# Engineering an antibody Fv against the fusarin C synthetase carrier domain

The target was the carrier domain of fusarin C synthetase from Gibberella fujikuroi.

Target sequence: KPLTETQERLKLGWLKALPFIDAAIGPDTDFFSAGGNSLRIVSLREYITREFGVTVSVFDLFQASTLGEMAAKIDGST

Starting Fv, numbered sequentially along each chain: VH: QVQLVQSGAEVKKPGASVKVSCKASGYTFTDYDLHWVRQAPGQGLEWMGYIIPGFGITNYHQNFKDRVTMTRDTSISTAYMELSRLRSDDTAVYYCARFGSAETGEAKFDPWGQGTTVTVSS VL: DIVMSQSPSSLSASVGDRVTITCKSSQSLYDSFINKNFLAWYQQKPGKSPKLLIYWASTRESGVPDRFSGSGSGTDFTLTISSLQPEDFATYYCQQDYYGLTFGQGTKLEIK

Structure prediction before any mutation:
Amino acid sequence: KPLTETQERLKLGWLKALPFIDAAIGPDTDFFSAGGNSLRIVSLREYITREFGVTVSVFDLFQASTLGEMAAKIDGST
Amino acid sequence: QVQLVQSGAEVKKPGASVKVSCKASGYTFTDYDLHWVRQAPGQGLEWMGYIIPGFGITNYHQNFKDRVTMTRDTSISTAYMELSRLRSDDTAVYYCARFGSAETGEAKFDPWGQGTTVTVSS
Amino acid sequence: DIVMSQSPSSLSASVGDRVTITCKSSQSLYDSFINKNFLAWYQQKPGKSPKLLIYWASTRESGVPDRFSGSGSGTDFTLTISSLQPEDFATYYCQQDYYGLTFGQGTKLEIK
Repeated sequence: KPLTETQERLKLGWLKALPFIDAAIGPDTDFFSAGGNSLRIVSLREYITREFGVTVSVFDLFQASTLGEMAAKIDGST
Repeated sequence: QVQLVQSGAEVKKPGASVKVSCKASGYTFTDYDLHWVRQAPGQGLEWMGYIIPGFGITNYHQNFKDRVTMTRDTSISTAYMELSRLRSDDTAVYYCARFGSAETGEAKFDPWGQGTTVTVSS
Repeated sequence: DIVMSQSPSSLSASVGDRVTITCKSSQSLYDSFINKNFLAWYQQKPGKSPKLLIYWASTRESGVPDRFSGSGSGTDFTLTISSLQPEDFATYYCQQDYYGLTFGQGTKLEIK
């Protein structure tokens, strides 16, 4: 299933925050299962703020930790 | 004062399990990740994994993934590391250490617990 | 796992000496989003837990004497002790947390 535009743009942030992760990231990929941690969430939140111009809380990112879930949080904030 | 206090030394036989506790004080327990690191006699530091206490999220190094369980009880600000199917090469000092918060982004271990010596011998 | 290589593995030095310890990472530890290197330095004395000295490659932890400094970026990092004191004889570890989490093998600093 192809990624949505938000998911594609978010994936670029994931690749920067998780340098070991490969480009096969899908909507159900979980950030923490892919090697993320609390510090990587901070880097990703900075990316989200700059790329999308929205504020998403750290709490939301912990709870909505798949690519698809995060993208939905971003879309819901615009 | 920010502090991590660990449970006392353990002597175990091969095949047994050990559960080490790490009690936090002087800070908000759920604001920081807690990592476990061990050090075999005369050897360097070996990272085992972490827990995010607020959510119970864990991530284990591949070498320990099938034998380690990290848990916590937020009501008493205490984390636990349980290592099962012990072998003699699990003899080490086991440390808990506080690692940065998502809010501050600091990439550092501070403080460390005092360490818990686990000896595995037949 | 990425490789964190410290050099030297051990060294002997005298009080007052300037000491440098290097740490090389097999991949870059620099994060362009927060403009930080994910590299820290720790001191450990026998029978004691590690003590944080430097984080983000060059930021000295509160309470750590000015004689300790960190430098470097990307893959090459250095811990410098500008004038060695008797209490500085210990083992020093670098640590990265950009690609999982890995410690260097340690550098043992002994009195000459």

Nothing was measured in a laboratory: the structures were computed, and each effect was judged from the predicted interface.

## Contacts along target F32 to S43

The first mutant was light D31T + F38I. Light D31 had formed a salt bridge with target R40 and a hydrogen bond to target S43, while light F38 lay against target L39. The pair was predicted to be damaging. No reliable pose emerged, although threonine could not have supplied the charge that complemented the arginine.

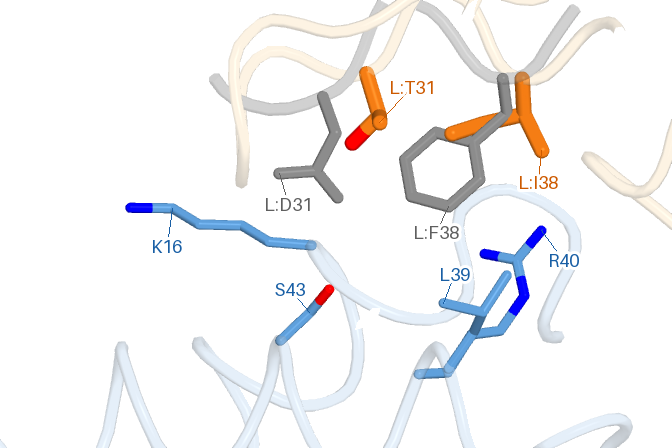
Light D31T + F38I near target K16, L39, R40 and S43, with old side chains gray, new ones orange and target residues blue. These views use one predicted model apiece and draw its polar contacts as dashes; the discussion ignores those that don't recur across predictions.

Heavy Y50D + I57M replaced a tyrosine that hydrogen-bonded to the target G36 backbone and touched target N37, and an isoleucine resting on target F32. This mutant was also predicted to be damaging, and it could not be placed with confidence. Aspartate may have been too short to reach the backbone.

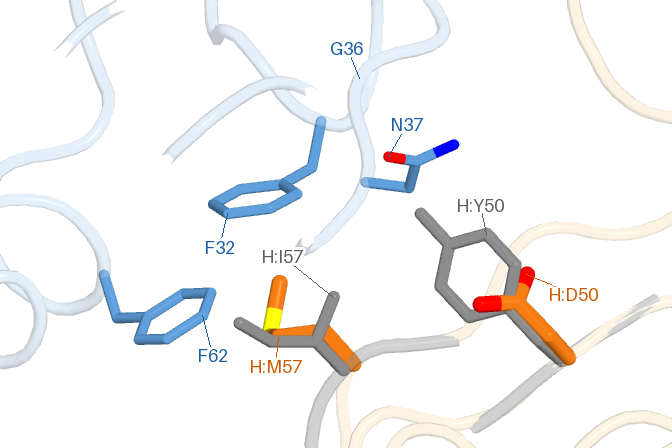
Heavy Y50D + I57M, overlaid on the earlier pose, near target F32, G36, N37 and F62.

## The surface around target K16 and R40

In light F33V + Y98T, the original phenylalanine had touched target K16 and Y47. The tyrosine had touched target P19 and R40, with a backbone hydrogen bond to the latter. The substitutions were predicted to be tolerated but were not kept. Valine met target K16 and S43, and threonine retained the tyrosine's partners and a hydrogen bond, suggesting that neither ring was essential in this design.

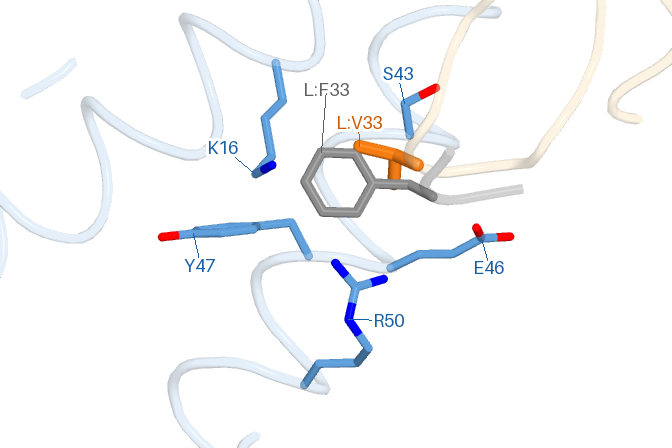
Light F33V near target K16, S43, E46, Y47 and R50.

Heavy A107L + light F33V removed the same phenylalanine and enlarged an alanine that grazed target L39. Against the starting design, this was predicted to be damaging, with no dependable pose. The earlier tolerance of valine cast suspicion on the bulkier leucine, though neither was tested alone.

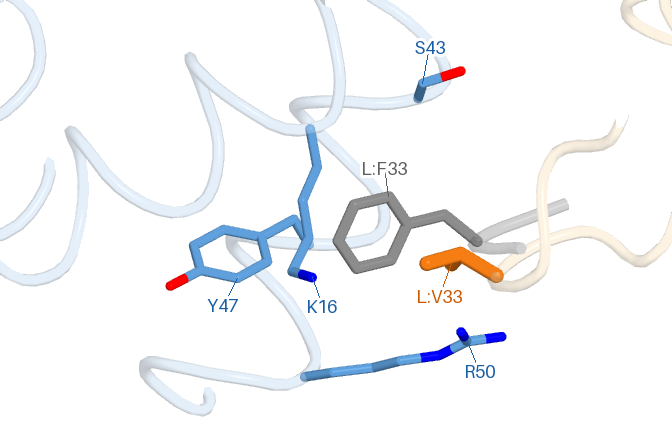
Light F33V, overlaid on the earlier pose, near target K16, S43, Y47 and R50.

## The heavy loops beside target V42 and F62

Heavy F55Y + G105I changed a ring lying against target F59 and F62 and a glycine that brushed target L39 and V42. Predicted to be advantageous, it became the best design so far. Both new residues made much the same contacts as before, while light F33 additionally reached target S43 and E46. The contacts did not reveal which substitution helped.

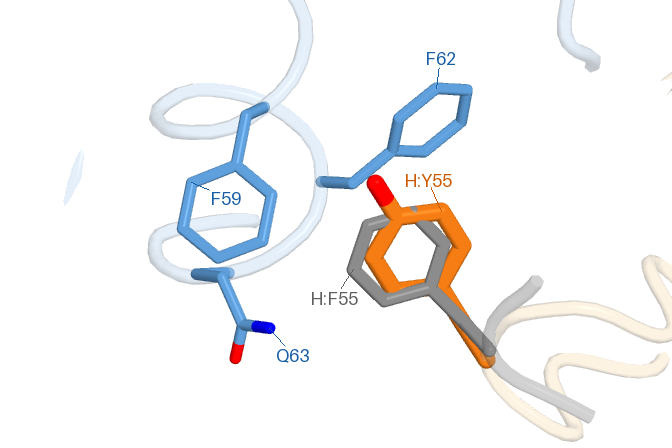
Heavy F55Y near target F59, F62 and Q63.

On that background came heavy D31N + A102L. The aspartate had no steady partner, and the alanine had touched target V58 and F62. The combination was predicted to be advantageous and was carried forward. In a shifted pose, leucine met target S38 and F62, and heavy I105 settled against target L39, V42 and S43. Fuller coverage of this largely nonpolar surface may have outweighed losses such as the contact between heavy F99 and target L39.

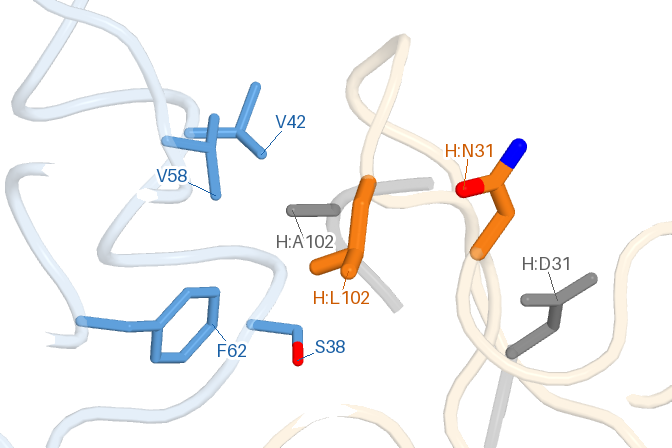
Heavy D31N + A102L, shown with target S38, V42, V58 and F62.

Heavy L102E + I105N put polar groups in place of the leucine on target S38 and F62 and the isoleucine on target L39, V42 and S43. The effect was predicted to be severely damaging. The pose moved, leaving glutamate only grazing target V58 and asparagine only grazing target V42. These nonpolar partners probably could not compensate for stripping water from the new side chains.

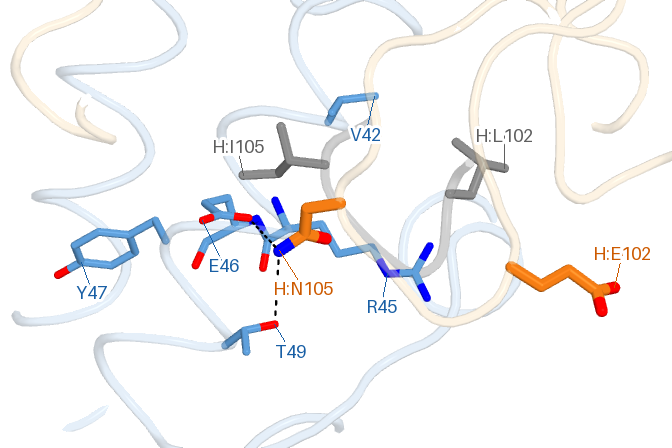
Heavy L102E + I105N near target V42, R45, E46, Y47 and T49, with the old binder overlaid on the new pose.

Heavy Y55F + L102G + I105Y altered the same two residues and reverted the tyrosine on target F59 and F62. It too was predicted to be severely damaging, and its placement was uncertain. Since phenylalanine had served in the starting design, a cavity left by glycine or crowding by the new tyrosine seemed likelier causes.

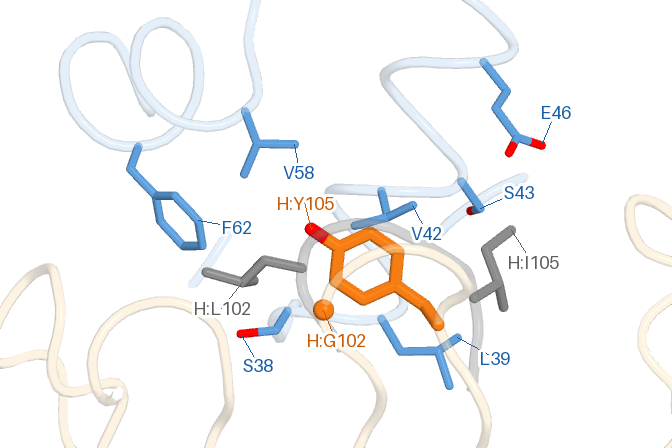
Heavy L102G + I105Y, overlaid on the earlier pose, near target S38, L39, V42, V58 and F62.

## The interface margins

Heavy F109E + light I34L changed a phenylalanine with no steady target contact and an isoleucine that skimmed target S43. Relative to the best design so far, it was predicted to be strongly damaging. Leucine packed against target S43, but the pose shifted, parting heavy Y55, I57 and I105 from target F59, F62 and L39, respectively. A charge at the base of the third heavy loop may have acted indirectly.

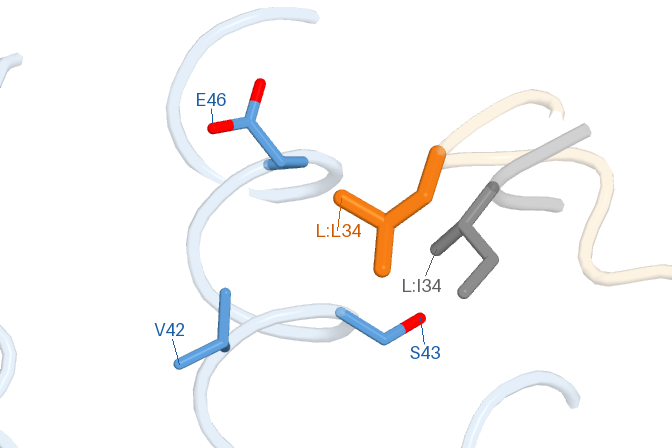
Light I34L near target V42, S43 and E46, with the old binder overlaid on the new pose.

Heavy F109E + light I34L + light Y99K repeated that pair and also replaced a tyrosine resting on target F20. This mutant was predicted to be advantageous, and all three substitutions were kept. Lysine still touched target F20, plausibly through its hydrocarbon stem. Heavy D33 gained packing against target S38 and a hydrogen bond to its backbone, and heavy I52 regained target F32. Comparison with the preceding mutant credited light Y99K with the rescue in this background, although its unchanged partner did not explain why.

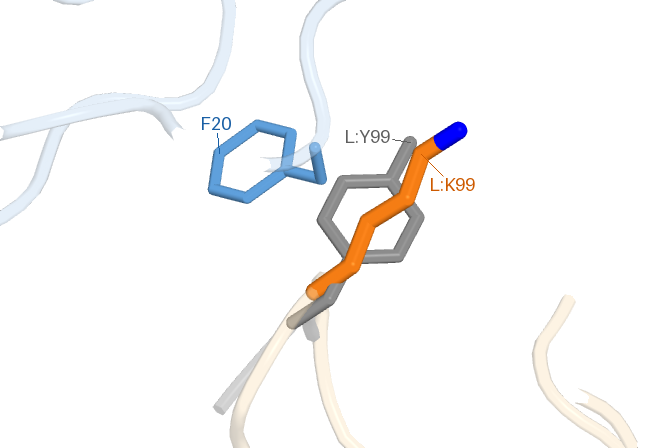
Light Y99K beside target F20.

Next came heavy N59L + S101E. The asparagine had lightly touched target G35, and the serine had brushed target S38, L39 and V42. The pair was predicted to be severely damaging. Leucine only grazed target F32 and G36, glutamate found no steady partner, and heavy D33 lost its bond to the target S38 backbone. An unpaired charge may have disturbed that polar contact.

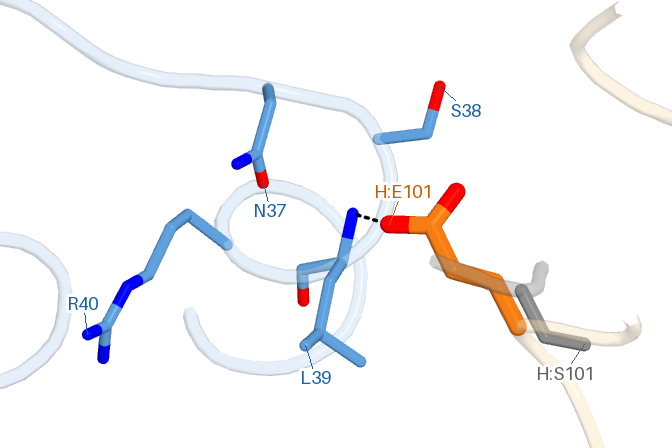
Heavy S101E near target N37, S38, L39 and R40.

## The patches around target Y47 and V58

Light F33M + Y98W replaced the phenylalanine on target K16, S43 and Y47 and the tyrosine then lying on target P19 and F20. These substitutions were predicted to be strongly damaging. Methionine touched target Y47 and R50, while tryptophan kept the backbone hydrogen bond to target R40 and packed there instead of on target P19 and F20. Because smaller residues had earlier been tolerated at both positions, poor fit seemed likelier than a strict need for the original rings.

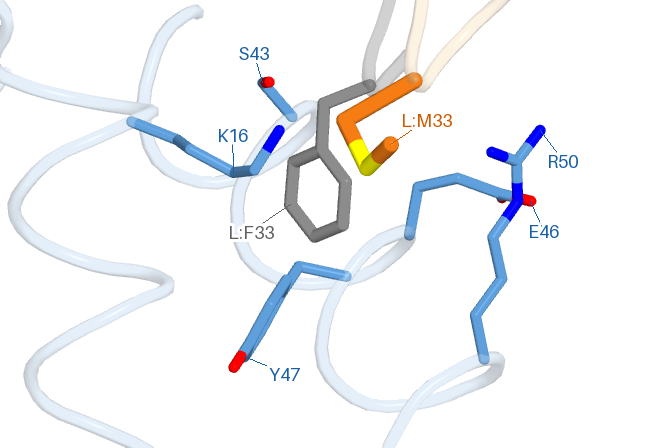
Light F33M near target K16, S43, E46, Y47 and R50, with the old binder overlaid on the new pose.

Heavy S101G + L102T trimmed the serine skimming target S38, L39 and V42 and the leucine on target S38, V58 and F62. Predicted to be tolerated, it did not displace the best design so far. Glycine stayed near target S38 and L39, and threonine packed against target V42, perhaps offsetting the lost leucine contacts.

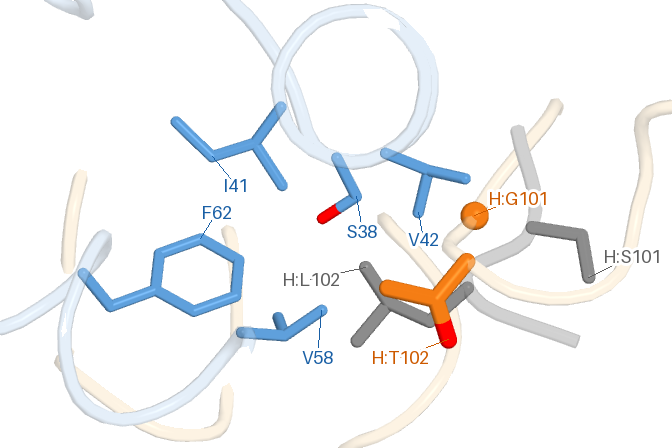
Heavy S101G + L102T near target S38, I41, V42, V58 and F62.

Heavy L102H + light D31M exchanged that same leucine and the aspartate paired with target R40. The result was predicted to be severely damaging, with no trustworthy pose. Loss of the salt bridge, a polar ring on a nonpolar patch, or both could have been responsible.

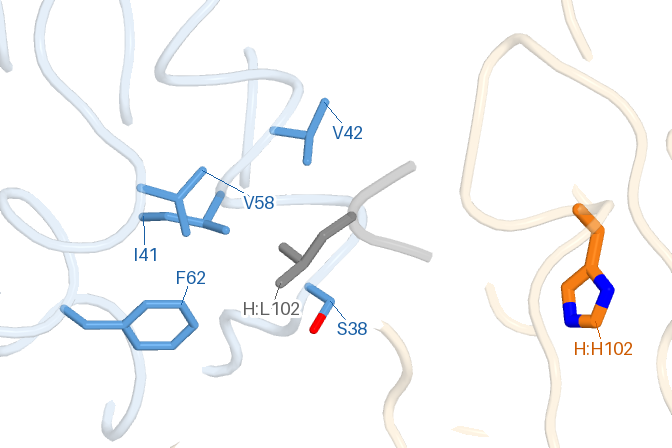
Heavy L102H, overlaid on the earlier pose, near target S38, I41, V42, V58 and F62.

Light F33E + K99H replaced the ring spanning target K16, S43 and Y47 and the lysine on target F20. This was predicted to be damaging. Histidine kept the lysine's contact, and glutamate formed a salt bridge with target K16 but left target S43 and Y47. Heavy L102 and I105 also lost target V58 and V42, respectively, so the new charge pair apparently did not repay the lost packing.

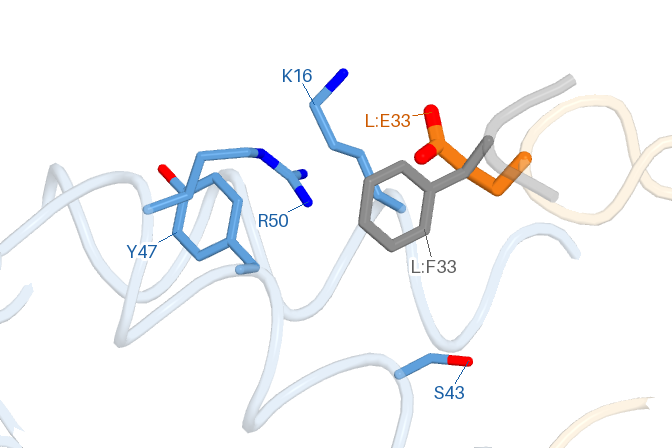
Light F33E near target K16, S43, Y47 and R50.

## The whole interface

The best design overall carried heavy D31N + F55Y + A102L + G105I + F109E and light I34L + Y99K. Together these were predicted to be strongly advantageous over the start, although confidence in the modelled interface was only moderate.

Final Fv: VH: QVQLVQSGAEVKKPGASVKVSCKASGYTFTNYDLHWVRQAPGQGLEWMGYIIPGYGITNYHQNFKDRVTMTRDTSISTAYMELSRLRSDDTAVYYCARFGSLETIEAKEDPWGQGTTVTVSS VL: DIVMSQSPSSLSASVGDRVTITCKSSQSLYDSFLNKNFLAWYQQKPGKSPKLLIYWASTRESGVPDRFSGSGSGTDFTLTISSLQPEDFATYYCQQDYKGLTFGQGTKLEIK

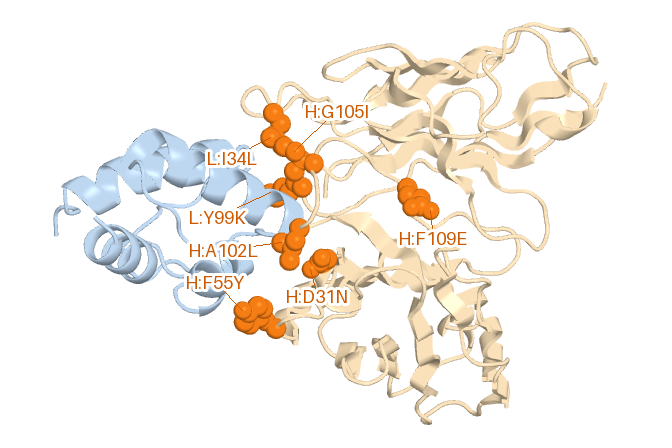
The final complex, with the target pale blue, the binder pale orange and side chains differing from the start as orange spheres.

The predictions favored nonpolar coverage by the heavy chain: I52 and I57 on target F32 and F62, an aromatic ring at 55 on target F59 and F62, and aliphatic residues at 102 and 105 over target L39, V42, V58 and F62. Threonine was tolerated at heavy 102 alongside glycine at 101. The favored polar contacts joined heavy D33 to target S38, heavy Y50 to the target G36 backbone, and acidic light D31 to target R40. Light F33, F38 and Y98 completed the packing, with lysine favored at light 99 beside target F20.

Although substitutions were tested in groups, the predictions argued against removing light D31 or heavy Y50, placing glutamate at heavy 101, heavy 102 or light 33, replacing heavy I105 with asparagine or tyrosine, and introducing heavy F109E + light I34L without light Y99K.